# A minibinder on a clostridial C_GCAxxG_C_C family protein

The starting design is a 77-residue minibinder that lays its first helix across a largely helical site, with support from its second helix. Its target is a C_GCAxxG_C_C family protein from Clostridia, possibly a single domain of it. All structures and effects on binding described here come from computation, not experiment.

Target sequence: MEDYQLRILSLKNKGYCCSQIMVQLALDLLEKDNEELVNSMKGLCNGLQSGELCGCLSAGAVALTMLLPEDDVRATMELVDWFHNTYGTVNCSELLEGKVKAEVCPAILCRTYEKIREIYDELAD

Starting binder: VSPEQLRENTLWAMYLYADSLIREIAREDPARGARARRRWEAPSAERIELYRRLERTGDLEVVMRALRRMIAALRRP

Folding the sequences together gives this model.
């Protein structure tokens, strides 16, 4: 199991949702602490608490702004384009349609985090 | 931790276990890894029924045992 996946499990066991986990993983990469920021990501949980915009994607955009402050617009557009091409929708309720959260959300979180890492590696130079 | 949260956390752990196995297979043979990932990510009536059984009965041990067997089968060609 990858180191970041072990971190995901630890955070999940503390009760964090996808959006909180995503921003915490970004803070880990920056070697920073910001408990208030992580707590604030609760608003993005479960698709804006309403099954709307996916929390992995929305918090992924926040993470890219944290990681790439001078390329944030380009990085965010690339993430959203990739997400849409990969899943066909950005909407939490549509991503979950006919499935259990536990089958969908961890997959999306892992793939989205790895795409963010890829974007970061390409643009950080 | 609520019983519902424990079940969700356990299912997340099973997903990450399956993903880890698929990545191991892919490091040895990328084509086998790709096939294993497609099999795991494809819709599965059996997995859906296991999740429904878990929701209905709460019997996490039985469901986990079945999921482990399905995940172990990913090593087969």
């Amino acid at each position: 199991m990858e180191d970041y996946q072990l971190r995901i499990l630890s955070l999940k066991n503390k009760g964090y949702c996808c959006s909180q986990i995503m921003v915490q993983l970004a803070l880990d990469l920056l070697e920073k602490d910001n408990e208030e920021l992580v707590n604030s990501m609760k608003g993005l949980c479960n698709g804006l608490q309403s099954g709307e915009l996916c929390g992995c994607l929305s918090a992924g955009a926040v993470a890219l702004t944290m990681l790439l402050p001078e390329d944030d617009v380009r990085a965010t557009m690339e993430l959203v384009d990739w997400f849409h091409n990969t899943y066909g929708t950005v909407n939490c309720s549509e991503l979950l349609e006919g499935k259990v959260k536990a089958e969908v959300c961890p997959a999306i979180l892992c793939r989205t985090y790895e795409k963010i890492r890829e974007i970061y590696d390409e643009l950080a130079d | 931790v609520s019983p519902e949260q424990l079940r969700e956390n356990t299912l997340w752990a099973m997903y990450l276990y399956a993903d880890s196995l698929i990545r191991e297979i892919a490091r040895e043979d990328p084509a086998r890894g790709a096939r294993a990932r497609r099999r795991w990510e494809a819709p599965s009536a059996e997995r859906i029924e296991l999740y429904r059984r878990l929701e209905r009965t709460g019997d996490l041990e039985v469901v986990m045992r079945a999921l482990r067997r399905m995940i172990a089968a990913l090593r087969r060609p």

Target residues are always labelled as such, and all others belong to the binder. On helix 1, W12 sits among target I8, K12, C18, A102, C105, P106 and L109, flanked by L11, Y15 and L16. E8 and N9 meet target K12, while D19 and S20 hydrogen-bond to target Q5 and the target M1 backbone, respectively. R23 and R27 form salt bridges with target E114 and E2. On helix 2, R47 pairs with target E103, and Y51 rests on target V100 and E103.

Each variant is built on and compared with the reference, the best design so far, which is initially the starting design.

## Along the two contact helices

L16V + R47N + Y51T may make the binder far less potent than the reference. On helix 1, the shorter V16 keeps target Q5 and L9 but no longer reaches target M1. On helix 2, neutral N47 only grazes target E103, giving up the salt bridge, although T51 keeps tyrosine's contacts and adds a hydrogen bond to that glutamate. Lost reach and charge pairing are plausible causes, but the changes cannot be separated.

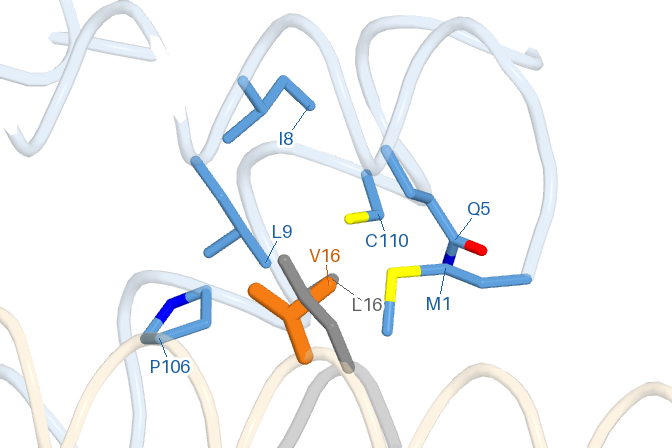
L16V, with the old side chain in gray, the new one in orange, and target residues including M1, Q5 and L9 in blue. These views use one predicted model apiece and draw its polar contacts as dashes; the text follows the consensus of the predictions, so the two can differ.

N9R + L11N + A13K is predicted to be very harmful to binding. In the reference, N9 lies against target K12, L11 covers target A102, and A13 is just within reach of target L9. The variant cannot be placed reliably, so its contacts are unknown. Adding positive charges near a target lysine while making a hydrophobic contact polar could account for the result.

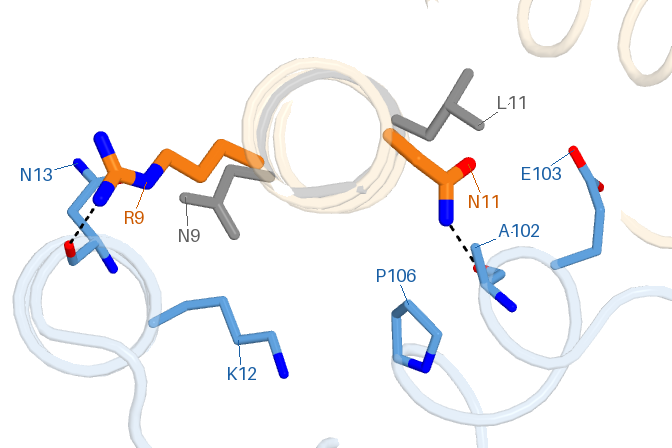
N9R and L11N, with target K12, N13, A102, E103 and P106.

Against the reference, E8Q + S20K + R47D likely loses on binding by a wide margin. No dependable binding arrangement emerges. E8Q removes the charge that paired with target K12, and R47D puts an acid where arginine paired with target E103. S20K replaces a small hydrogen-bonding residue beside target M1 with a long, charged one. Any of these could contribute.

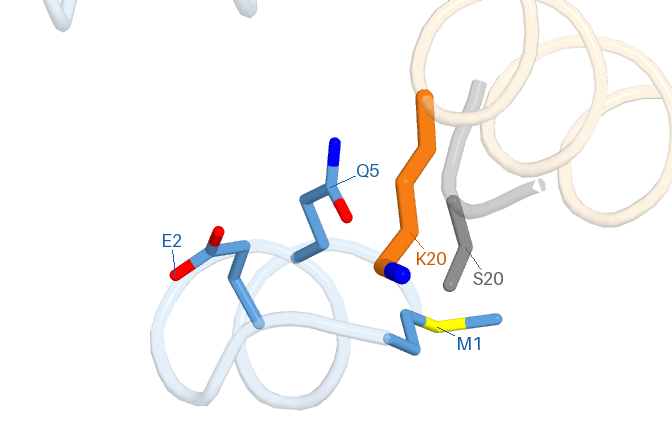
S20K, with target M1, E2 and Q5.

## The middle of helix 1 and its surroundings

Relative to the reference, N9Y + W12T + R23K weakens the modelled association. Y9 extends its contacts from target K12 to target L9 and N13, and K23 preserves the salt bridge with target E114. T12, however, retains only target P106 from the broad patch that tryptophan covered. A small polar side chain probably leaves this largely hydrophobic pocket underfilled.

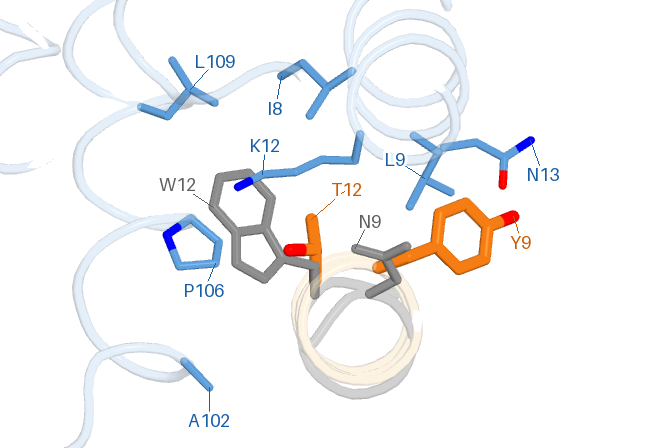
W12T and N9Y, with target residues including I8, K12, N13, P106 and L109.

The binder carrying W12K + Y15L shows a large loss of predicted affinity. Its position on the target is too uncertain to read contacts from. Lysine would bring a charge into the tryptophan pocket, close to target K12, and leucine lacks the ring with which Y15 covered target P106 and A107. Losing both aromatic surfaces is a reasonable explanation.

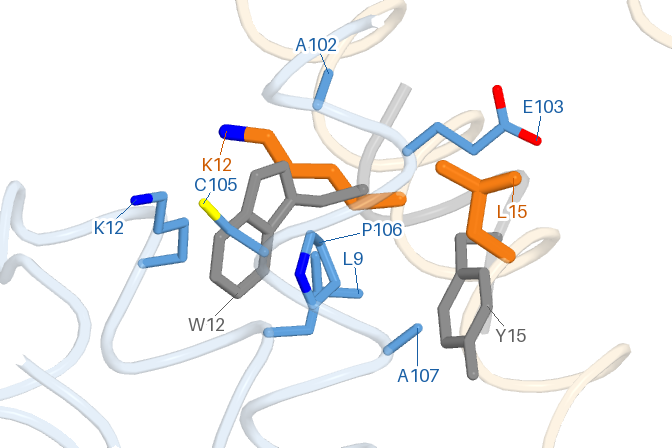
W12K and Y15L, with target residues including K12, A102, P106 and A107.

Q5W + N9Y + Y51R may leave the binder about as potent as the reference. Q5 only brushed target K12, whereas W5 and Y9 both lie against target N13. R51 keeps tyrosine's contacts and adds a salt bridge with target E103. Meanwhile, L11 loses target A102 and W12 loses target C18, so gains at the rim may be offset at the center. N9Y's presence in this tie also makes it a less likely cause of the earlier loss with W12T.

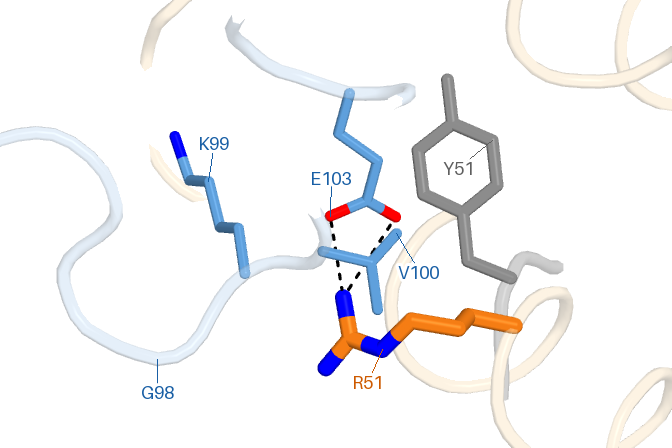
Y51R, with target G98, K99, V100 and E103.

For binding, W12M + Y51I is expected to be strongly detrimental. M12 touches only target I8 and P106, while I51 leaves target V100 and scarcely reaches target E103. Both replacements are hydrophobic, which suggests that size and shape matter too: a flexible methionine cannot reproduce the broad, flat face of tryptophan.

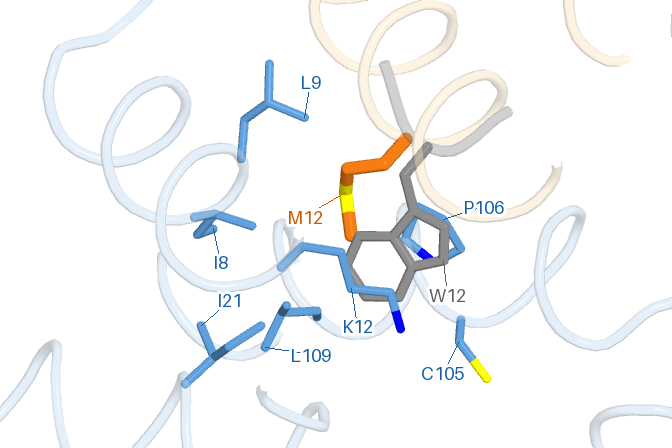
W12M, with target residues including I8, K12, C105, P106 and L109.

## Around target R111 and back along helix 1

Against the reference, R23Q + I48V likely wins on binding by a wide margin. Position 23 gives up its salt bridge with target E114, and the glutamine settles against target R111, which now also forms a salt bridge with D19. Y15 shifts from target P106 and A107 to target A102. Removing a positive charge may let target R111 approach, though R37 now lies near that like charge. Neither I48 nor V48 makes steady contact here, but an indirect contribution remains possible. Both changes enter the reference.

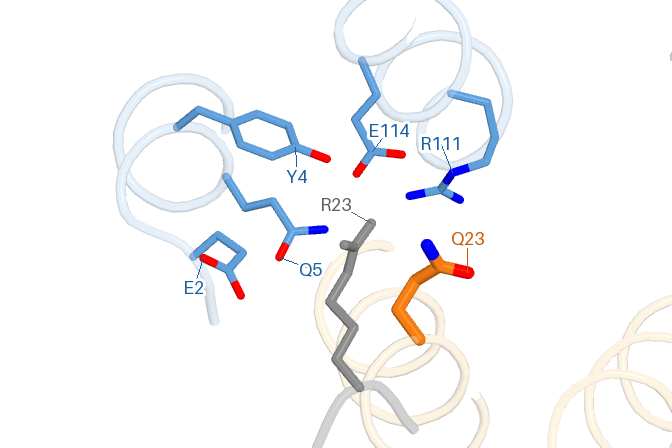
R23Q, with target residues including R111 and E114.

Relative to this new reference, E8D + W12F is predicted to weaken the association. D8 keeps the salt bridge with target K12 but no longer packs against it. F12 holds target K12, P106 and L109 and picks up target I8, yet loses target C18, A102 and C105. The smaller ring seems to fill only part of the pocket, although the shorter acid may share responsibility.

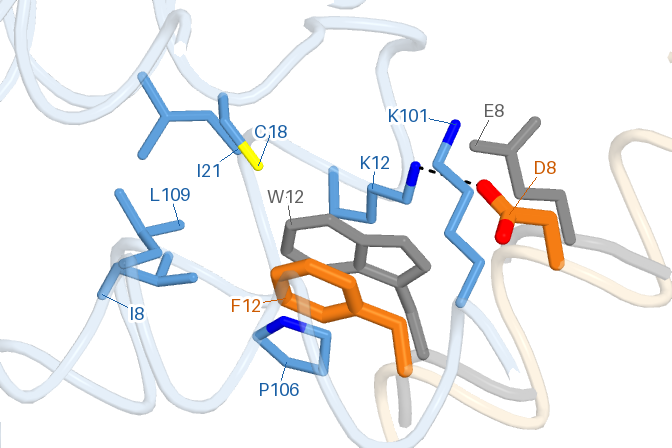
W12F and E8D, with target residues including I8, K12, C18, P106 and L109.

The binder carrying A13T + S20I shows essentially no change in computed affinity. T13 adds target K12 to alanine's contact with target L9, and I20 adds target Q5 to serine's contact with target M1. The salt bridge between R27 and target E2 disappears. These positions appear to have room for branched side chains, without a net benefit in this pairing.

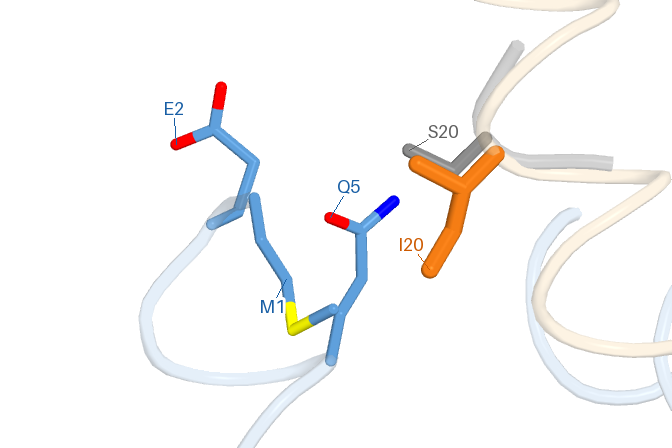
S20I, with target M1, E2 and Q5.

D19P + Q23R may render the binder much less potent. In the reference, D19 hydrogen-bonds to target Q5, touches target A107 and pairs with target R111, on which Q23 also rests. The variant has no well-defined placement. Proline removes the acid and, lacking a backbone NH, tends to disrupt a helix, while arginine restores a positive charge near target R111.

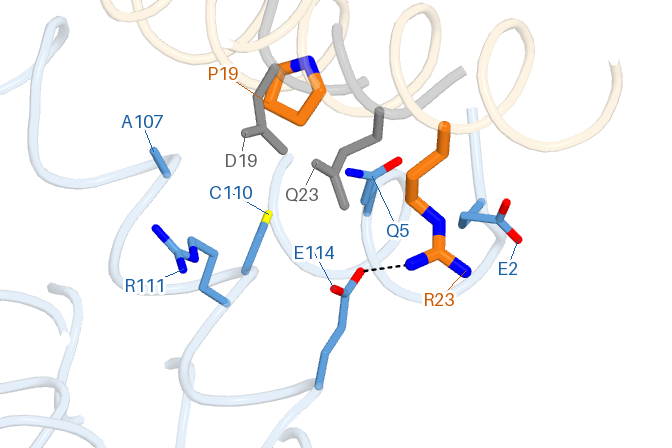
D19P and Q23R, with target residues including Q5, A107, R111 and E114.

L11I + W12D + S20N is predicted to do severe harm to binding. Again, the model cannot settle on a complex. L11 was only skimming target A102, and S20 lay against target M1. W12D looks the likeliest cause, since it puts a short, charged side chain into a pocket lined mostly by nonpolar groups.

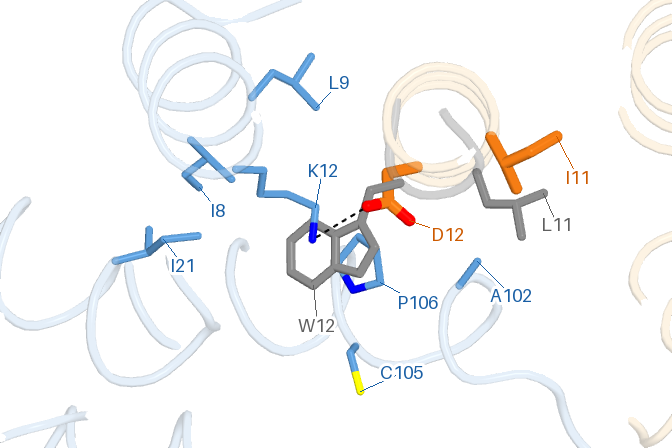
W12D and L11I, with target residues including I8, K12, I21, A102 and P106.

## The edges of the interface

Against the reference, Q5D + R37E likely loses on binding. Q5 was marginally in touch with target K12, and R37 sat near the like charge of target R111. Neither new acid makes steady contact. Elsewhere, N9 gains a hydrogen bond to target K12, and a backbone hydrogen bond between E41 and target K99 is lost. Removing an apparent repulsion might be expected to help, and the contacts do not clearly explain the loss.

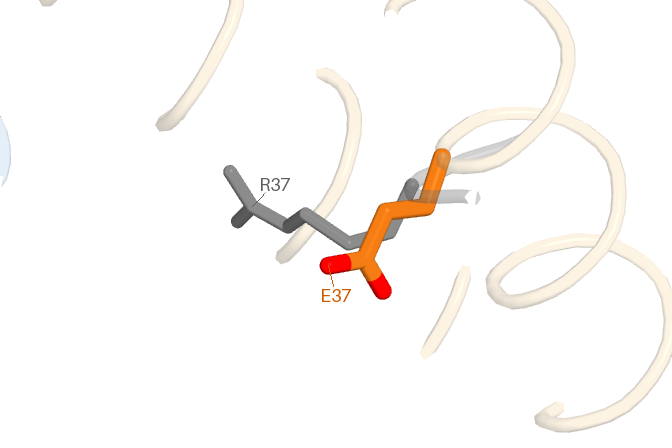
R37E, with the old binder laid onto the new pose and no target residue close enough to be drawn.

Relative to the reference, V1Q + Y51E strengthens the modelled association. V1 had no steady partner, whereas Q1 hydrogen-bonds to the backbone of target N13. L11 also regains target A102. E51 gives up tyrosine's contact with target V100 and sits near the like charge of target E103, which would ordinarily be unfavorable. The gain may therefore come from the N-terminus, but neither change is tested alone. Both are carried forward.

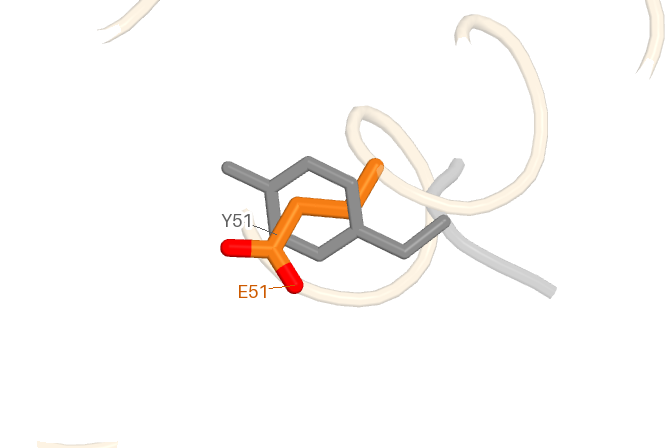
Y51E, with the old binder laid onto the new pose and no target residue close enough to be drawn.

## Position 23 and helix 2

The binder carrying S20T + Q23F + E51D shows a large drop in predicted affinity. T20 touches target M1 as serine did, but F23 makes only glancing contact with target R111, where glutamine had packed. D51 reaches target V100 while remaining near target E103. L11 loses target A102 and Y17 loses target M1, hinting that helix 1 sits less snugly.

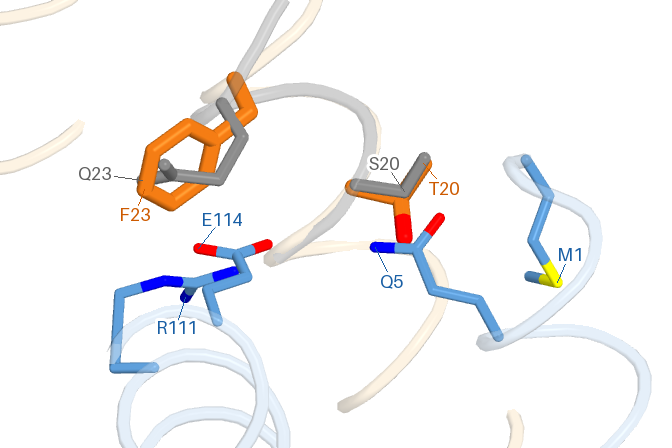
S20T and Q23F, with target M1, Q5, R111 and E114.

Q23F + P43N + E51D may render the binder more potent than the reference. Here F23 packs against target R111, a good chemical match because an aromatic ring can lie against arginine's flat, charged group. D51 touches target V100 without the close approach to target E103. E8 and N9 now pack against target K12, and W12 reaches target I21. Position 43 has no steady contact before or after, though replacing proline could relax helix 2.

This variant shares Q23F + E51D with the previous one, so the contrast points to having P43N, avoiding S20T, or both. Since S20I was tolerated alongside A13T, branching at position 20 is not a sufficient explanation. All three changes enter the reference.

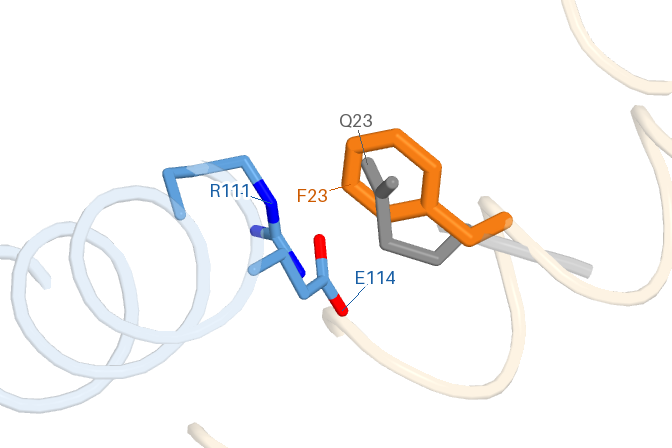
Q23F, with target R111 and E114.

## The complex as a whole

That last variant is the best design overall. It differs from the start by V1Q + R23F + P43N + I48V + Y51D, has a confidently modelled interface, and is predicted to bind far better.

Final binder: QSPEQLRENTLWAMYLYADSLIFEIAREDPARGARARRRWEANSAERVELDRRLERTGDLEVVMRALRRMIAALRRP

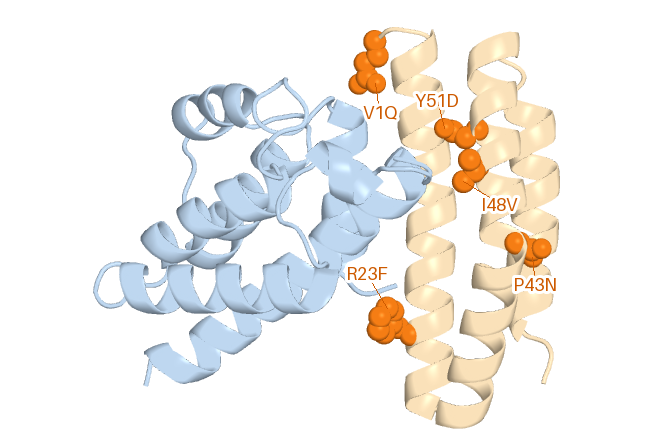
The final complex, with the target in pale blue, the binder in pale orange, and side chains that differ from the start as orange spheres.

## What this target wants

The predictions favor a tryptophan at binder position 12, filling the pocket around target I8, K12, A102, P106 and L109. Every variant replacing it fares worse, although each also carries other changes. Around it, the favored designs keep nonpolar or aromatic surfaces at L11, Y15 and L16, and complementary charges where E8 meets target K12, D19 meets target R111, and R47 meets target E103.

At position 23, the predictions favor a neutral residue against target R111: glutamine, or phenylalanine in the company of N43 and S20. A hydrogen-bonding residue at position 1 may help. Position 51 accommodates aromatic, basic and acidic side chains depending on context, so an extra salt bridge there does not guarantee a gain.

The computed results argue against small or charged residues in the tryptophan pocket, proline within helix 1, added positive charge near target K12 or R111, and giving up the arginine that pairs with target E103.